The binder covers a patch of short strands and loops on an acyltransferase from Haloferacales, taking in exposed hydrophobic side chains and a stretch of backbone near the C-terminus.

Target: MGIIGPASILHVEGNFSIGDSYVNSHARILCGDEITIGDDVAIAWNVEILDDDRHEISIGGTTSEQTAPITIEDDVWIGHDVSIHKGVTIHEGSVVASDSVVTSDVPSNTLAAGTPAEVIRENVSWGGSE

Starting nanobody (VHH): QVQLQESGGGLVQAGGSLRLSCAASGTISSSDDIGWYRQAPGKEREFVATIMDGGLKLYADSVKGRFTISRDNAKNTVYLQMNSLKPEDTAVYYCAVFNLVTRTDDYWGQGTQVTVSS

In silico complex, binder last:
Amino acid sequence: MGIIGPASILHVEGNFSIGDSYVNSHARILCGDEITIGDDVAIAWNVEILDDDRHEISIGGTTSEQTAPITIEDDVWIGHDVSIHKGVTIHEGSVVASDSVVTSDVPSNTLAAGTPAEVIRENVSWGGSE
Amino acid sequence: QVQLQESGGGLVQAGGSLRLSCAASGTISSSDDIGWYRQAPGKEREFVATIMDGGLKLYADSVKGRFTISRDNAKNTVYLQMNSLKPEDTAVYYCAVFNLVTRTDDYWGQGTQVTVSS
Repeated sequence: MGIIGPASILHVEGNFSIGDSYVNSHARILCGDEITIGDDVAIAWNVEILDDDRHEISIGGTTSEQTAPITIEDDVWIGHDVSIHKGVTIHEGSVVASDSVVTSDVPSNTLAAGTPAEVIRENVSWGGSE
Repeated sequence: QVQLQESGGGLVQAGGSLRLSCAASGTISSSDDIGWYRQAPGKEREFVATIMDGGLKLYADSVKGRFTISRDNAKNTVYLQMNSLKPEDTAVYYCAVFNLVTRTDDYWGQGTQVTVSS
């Protein structure tokens, strides 16, 4: 089980799993269907992970078709103030720049940035582990 | 507004080391990335390494394990330690600053030549 930092909100109505990973403070994780976070994932503060398109409502809502699973694979780094939308897979070894909005998959060992995020560098590695 | 000056280039034999410095004048926003790019004769400029917002270091696969980027905020200076140099590393190395998300604040230095002899 990973670590989820202080002042974070974890609301789970579906299946949520997290490996040996770290989610910093003020995260908002709203799981209506499935959110999977692998191992060695580093998620900075104020990140939002929602497998629902925020079509509200909720209660008694029958908007299950408005969800799609999110997968964050191993060795991913996600910068602060990132928003991850439903149905996204962020593949192993990738980096998402701070302040980005991720609406489509991020390939392995790439850097994605922007609102919406797009791949801007390929064949990269993050951190000092190299 | 921001001026970047590279130094530390030169001629070195394969297997050798060099340390590049990039001194910045002016204010670099905390949301800007600062890093190194290179351009060999007849080739397009390519990414080498950057320090991203939050302090994350990112490297091109071609230099990982051999190059190390670092920053001294007090001196407003970024360094590139280049070890195990190969002739393929021969290029003009540029220091650059820009914001990856907004694609603004695009500042480049004049470049410093690195030549690696076999």

Numbering runs sequentially along each chain, without an antibody scheme. All structures and effects on binding here come from computation, not experiment.

At the outset, the binder's CDR2 lies across the target's Trp77, Val95, Leu111 and Trp126, its framework meets Arg121, and its CDR3 reaches Gly114 and Ile120. Each step modifies the baseline, the best design so far.

## Step 1: Position 98

Q: What does F98A do in CDR3?

A: It is predicted to be neutral. The binder's Phe98 only grazes the target's Arg121, and alanine makes no lasting contact, so the ring seems to contribute little. The baseline stays.

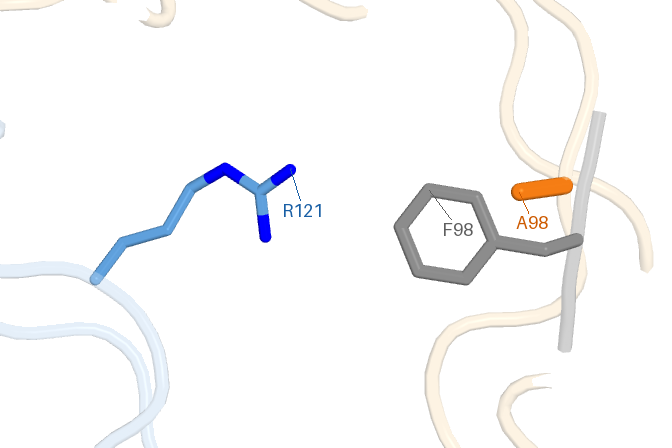
F98A beside the target's Arg121, with the old side chain gray, the new one orange and target residues blue. Here and below, any dashes link polar atoms that lie close in one sampled model; the discussion ignores those that don't recur across predictions.

## Step 2: Positions 53, 58 and 59

Q: How do D53V, L58F and Y59F fare together in CDR2?

A: They are predicted to weaken binding greatly and are dropped. In the baseline, Asp53 hydrogen-bonds to the target's His80, Leu58 rests against Leu111, Val124 and Trp126, and Tyr59 pairs its backbone with Ser125. The variant has no reliable pose, so no single change can be blamed.

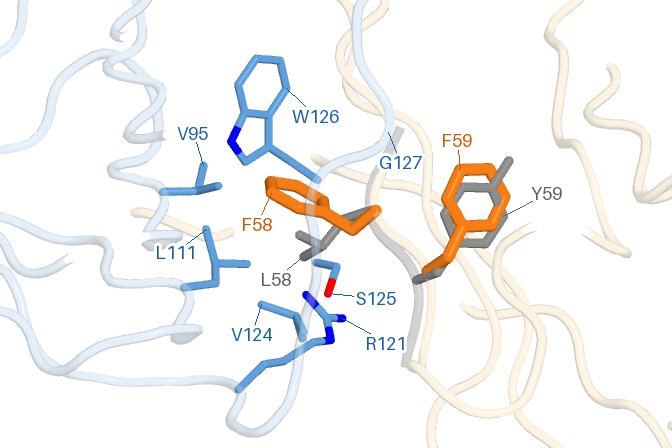
L58F and Y59F near the target's Leu111, Val124, Ser125 and Trp126.

## Step 3: Positions 58, 59 and 100

Q: What about L58F and Y59M, with L100V in CDR3?

A: The predicted effect is strongly negative, and the baseline stands. The binder's Leu100 normally touches the target's Ile120, but this variant cannot be placed with confidence. L58F recurs here, suggesting that a rigid ring may not fit where leucine does.

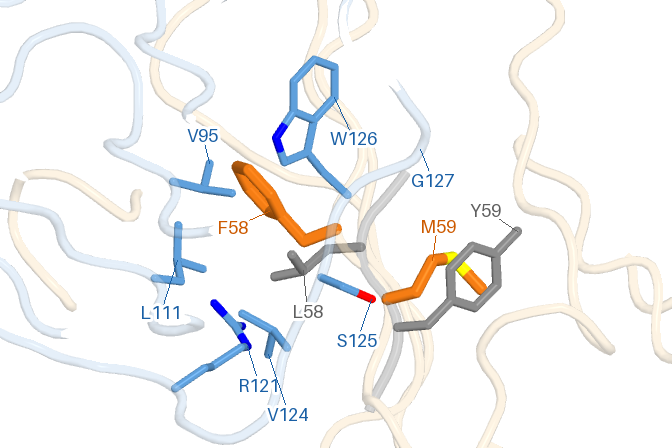
L58F and Y59M with the target's Leu111, Val124, Ser125 and Trp126.

## Step 4: Position 101

Q: What happens with V101L in CDR3?

A: It is expected to enhance affinity and becomes the baseline. Valine touches the target's Gly114, whereas the longer leucine lies against Asp99. Elsewhere, the binder's Asp33 gains a salt bridge to the target's Arg121, while framework Tyr37 stops packing against that arginine. The benefit may therefore be partly indirect.

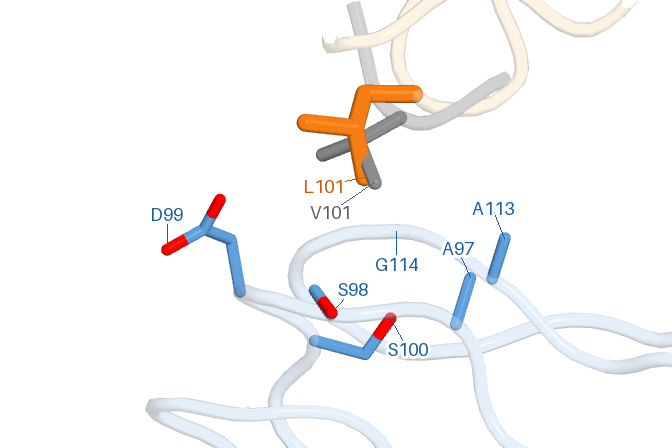
V101L near the target's Asp99 and Gly114.

## Step 5: Position 101

Q: How does L101A compare?

A: It is predicted to leave binding about the same, so leucine stays. Alanine gives up the contact with the target's Asp99, while the binder's Arg103 gains a hydrogen bond to the backbone of Pro116. Touching Asp99 thus seems dispensable and does not by itself explain leucine's advantage over valine.

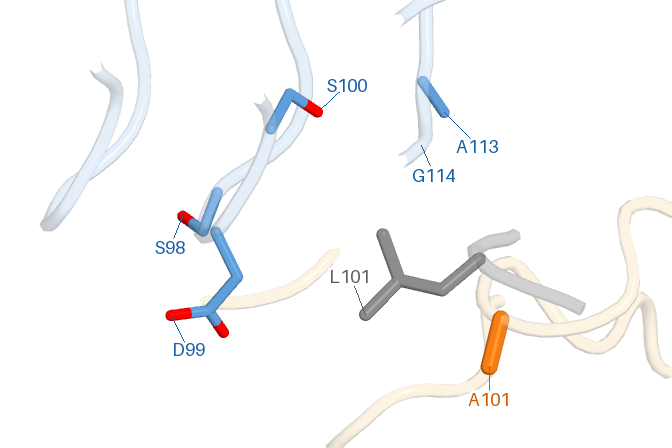
L101A near the target's Asp99 and Gly114.

## Step 6: Positions 53, 56 and 101

Q: What comes of combining D53M, L56N and L101H?

A: They are expected to reduce affinity sharply and are discarded. No dependable pose emerges. Methionine cannot reproduce Asp53's bond to the target's His80, and polar asparagine may poorly replace CDR2's Leu56 against Trp77, Val95 and Trp126. Histidine's share is unknown.

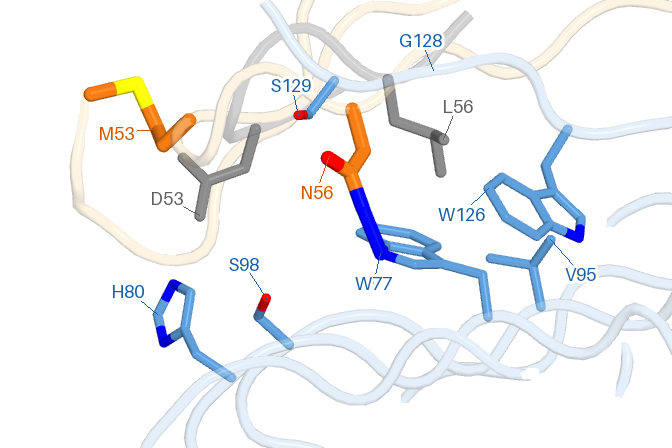
L56N and D53M near the target's Trp77, His80, Val95 and Trp126.

## Step 7: Positions 58, 59 and 100

Q: What if L58F and L100V come with Y59I?

A: The set is predicted to be highly deleterious, again without a trustworthy pose, and is not kept. All three variants carrying L58F behave this way. Crowding against the target's Leu111, Val124 and Trp126 is plausible, though L58F is never tested alone.

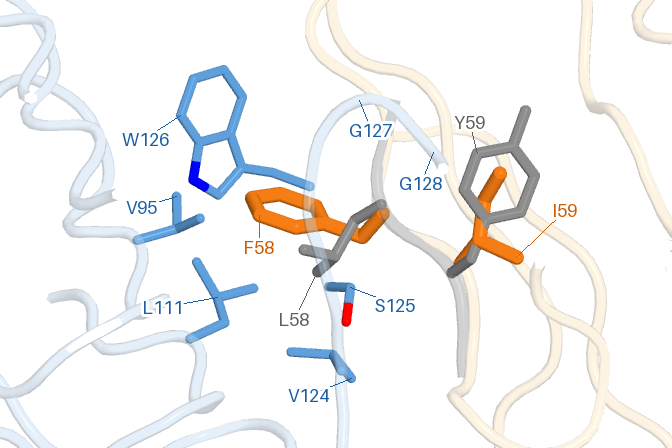
L58F and Y59I, laid onto the baseline's pose, near the target's Leu111, Val124 and Trp126.

## Step 8: Positions 52 and 59

Q: How do M52L and Y59I fare in CDR2?

A: The predicted effect is neutral, and neither is adopted here. Leu52 keeps methionine's contact with the target's Leu111 but loses Val95 and Ala97. Ile59 preserves the backbone hydrogen bond to Ser125, so it is an unlikely sole cause of step 7's result.

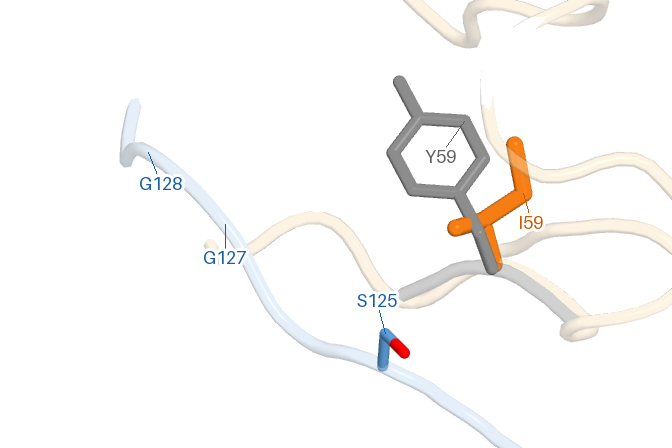
Y59I beside the target's Ser125, Gly127 and Gly128.

## Step 9: Position 59

Q: What does Y59V do alone?

A: It is predicted to make little difference to binding, and tyrosine remains. Valine makes the same bond to the target's Ser125. Because that bond joins two backbones, it needs no aromatic ring.

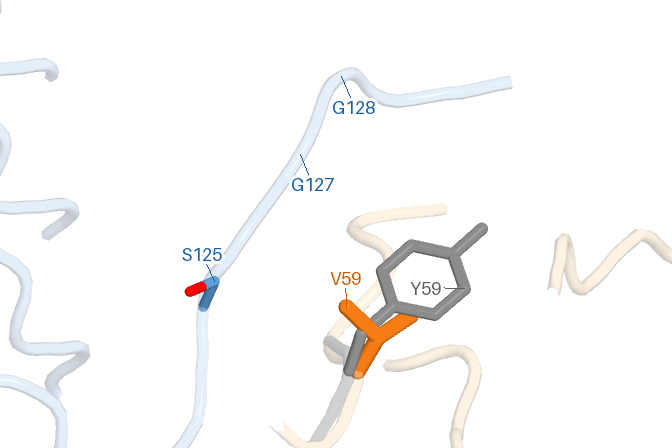
Y59V beside the target's Ser125, Gly127 and Gly128.

## Step 10: Position 59

Q: And the larger side chain of Y59W?

A: It is predicted to be neutral, leaving the baseline unchanged. Tryptophan keeps the bond to the target's Ser125 and adds packing against Trp126 and Gly127. That may be offset as the binder's Leu58 loses touch with Ser125, and its Asp61 with Val124.

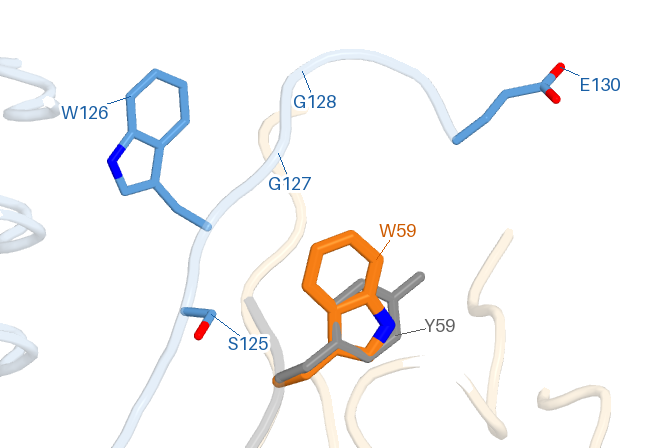
Y59W beside the target's Ser125, Trp126 and Gly127.

## Step 11: Positions 53 and 103

Q: What follows from D53L with R103K in CDR3?

A: The pair is predicted to weaken binding and is set aside. Lys103 retains arginine's contact with the target's Ile120, adding a salt bridge to Glu118 and a hydrogen bond to Ala113's backbone. Leu53, however, loses the His80 bond, and the binder's Leu56 leaves Val95. These losses may outweigh the gains.

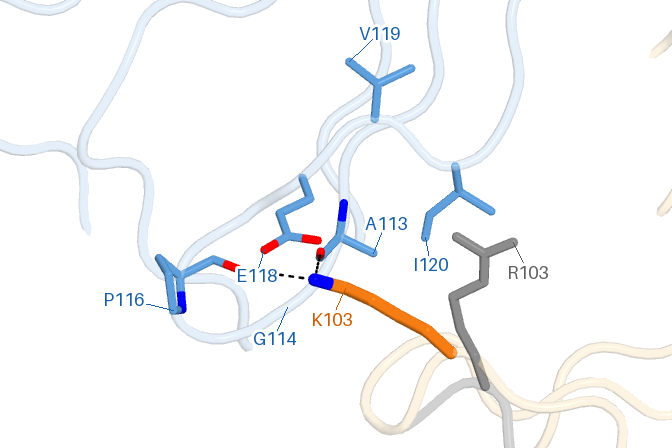
R103K near the target's Ala113, Glu118 and Ile120.

## Step 12: Positions 33 and 59

Q: How does D33L in CDR1 fare with Y59N?

A: The predicted effect is negative, so neither is kept. Leu33 trades the salt bridge with the target's Arg121 for glancing contact with Leu111 and Ile120, while Asn59 still bonds to Ser125. Given the tolerance seen at 59, the lost charge is the likelier cause, but it is not isolated.

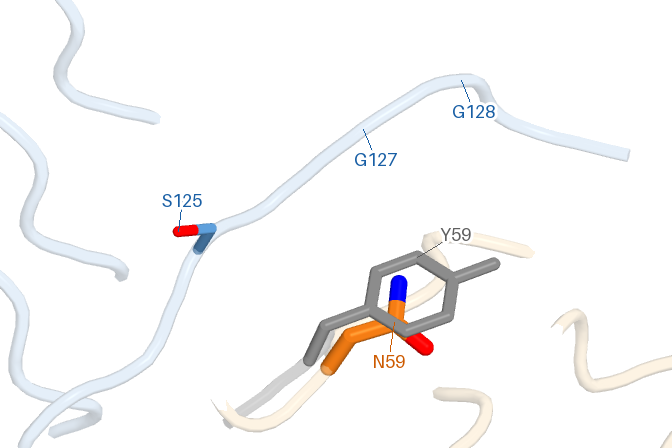
Y59N beside the target's Ser125, Gly127 and Gly128.

## Step 13: Positions 58 and 101

Q: What do L58S and L101I do together?

A: They are expected to reduce affinity severely and are dropped. The pose becomes uncertain. Small, polar serine probably cannot cover the target's Leu111, Val124 and Trp126 as leucine does, although Ile101 may share responsibility.

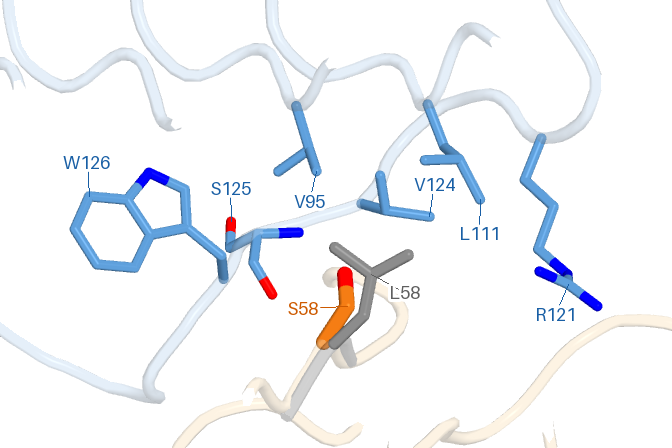
L58S, laid onto the baseline's pose, near the target's Leu111, Val124 and Trp126.

## Step 14: Positions 53, 56 and 59

Q: What is the effect of D53T, L56I and Y59F?

A: The trio is predicted to be deleterious, and the baseline holds. Thr53 loses the bond to the target's His80. Ile56 keeps Trp77 and Trp126 but lets go of Val95, and Phe59 maintains the backbone pairing with Ser125.

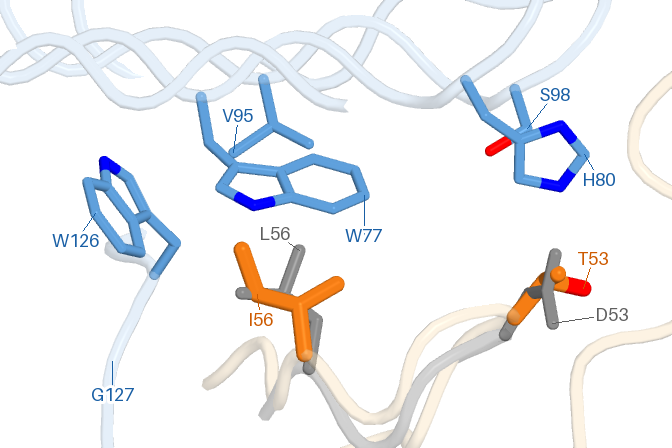
L56I and D53T near the target's Trp77, His80, Val95 and Trp126.

## Step 15: Position 53

Q: What does D53T do by itself?

A: It is predicted to weaken binding, so aspartate stays. The bond to the target's His80 disappears with nothing in its place, which could account for step 14. Threonine is polar but apparently no substitute for a carboxylate here.

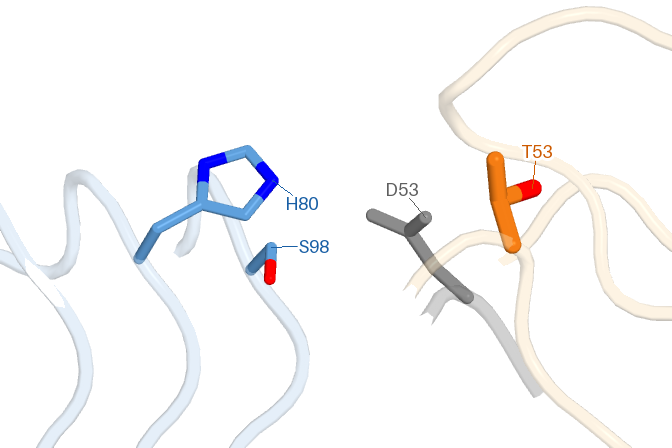
D53T near the target's His80 and Ser98.

## Step 16: Position 101

Q: How does the aromatic change L101F fare?

A: It is expected to reduce affinity and is not adopted. Phenylalanine touches both Asp99 and Gly114 on the target, while the binder's Leu58 loses contact with Ser125. The contacts offer no clear explanation, though the ring may be too bulky.

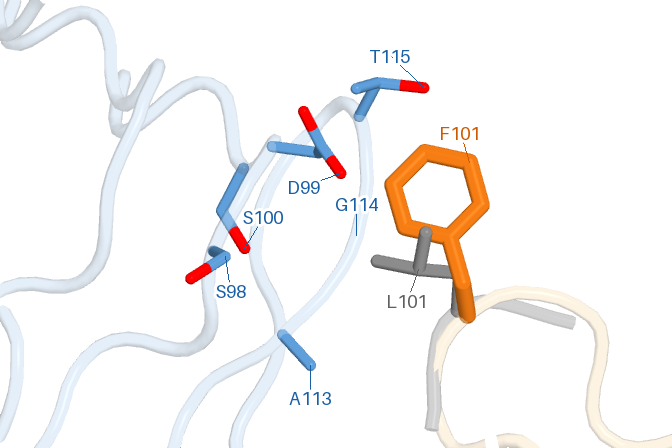
L101F near the target's Asp99 and Gly114.

## Step 17: Positions 52, 56 and 57

Q: What happens when CDR2 takes M52L, L56V and K57P?

A: They are predicted to strengthen binding, and all three enter the baseline. Leu52 moves from methionine's partners to the target's Trp77, and Val56 keeps Trp77 and Trp126 while losing Val95. Pro57 retains lysine's backbone bond to Gly127 and also packs against it. The binder's Asp33 loses its salt bridge. Proline may stiffen the loop favorably, but the credit belongs to the set.

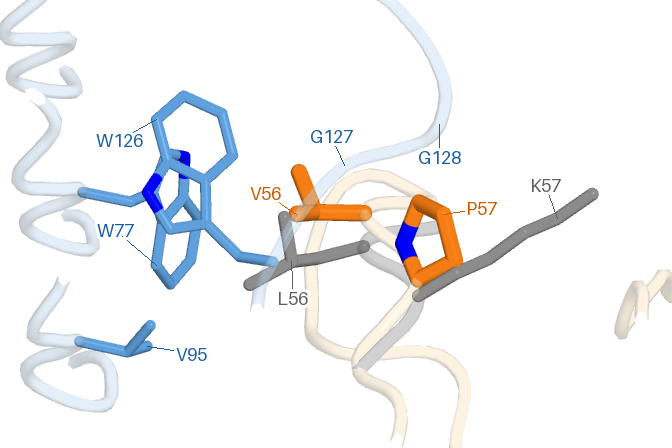
L56V and K57P near the target's Trp77, Trp126 and Gly127.

## Step 18: Positions 33 and 55

Q: What about D33E in CDR1 with G55D in CDR2?

A: The pair is predicted to be beneficial and is carried forward. Neither position holds a steady contact with the target before or after, and the binder's Asp53 loses its bond to His80. The contacts do not explain the gain.

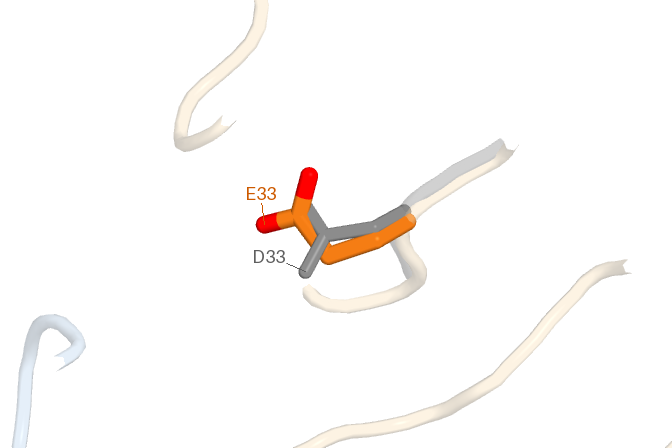
D33E, with no target residue near enough to draw.

## The resulting design

The best design combines D33E, M52L, G55D, L56V, K57P and V101L. It has a confidently modelled interface and is predicted to bind far more strongly than the starting nanobody.

Final sequence: QVQLQESGGGLVQAGGSLRLSCAASGTISSSDEIGWYRQAPGKEREFVATILDGDVPLYADSVKGRFTISRDNAKNTVYLQMNSLKPEDTAVYYCAVFNLLTRTDDYWGQGTQVTVSS

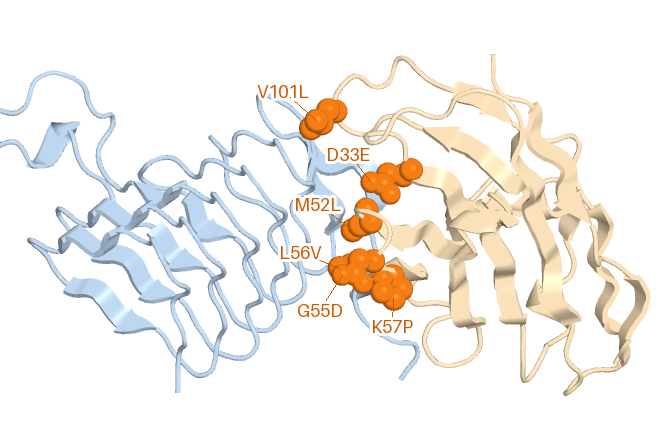
The whole final complex, with the target pale blue, the binder pale orange and side chains that differ from the start as orange spheres.

## What the target wants

The predictions favor a hydrophobic CDR2 supported by backbone pairing. The binder's Leu58 covers the target's Val95, Leu111, Val124 and Trp126, while aliphatic residues at 52 and 56 meet Trp77. Binder positions 57, 59 and 61 bond backbone to backbone with Gly127, Ser125 and Asn123. Proline suits 57, and 59 accepts varied hydrophobic side chains.

Around this core, they favor aspartate at 53, which ends up bonded to the target's Ser98, and leucine or alanine at 101. The best design also has acidic residues at 33 and 55. Its Arg103 pairs with the target's Glu118, and framework Tyr37 and Phe47, never varied, hold Arg121.

The predictions argue against replacing Asp53, against phenylalanine at 101 and, on evidence from combined changes only, against phenylalanine or serine at 58. Extra contacts alone do not reliably improve predicted affinity.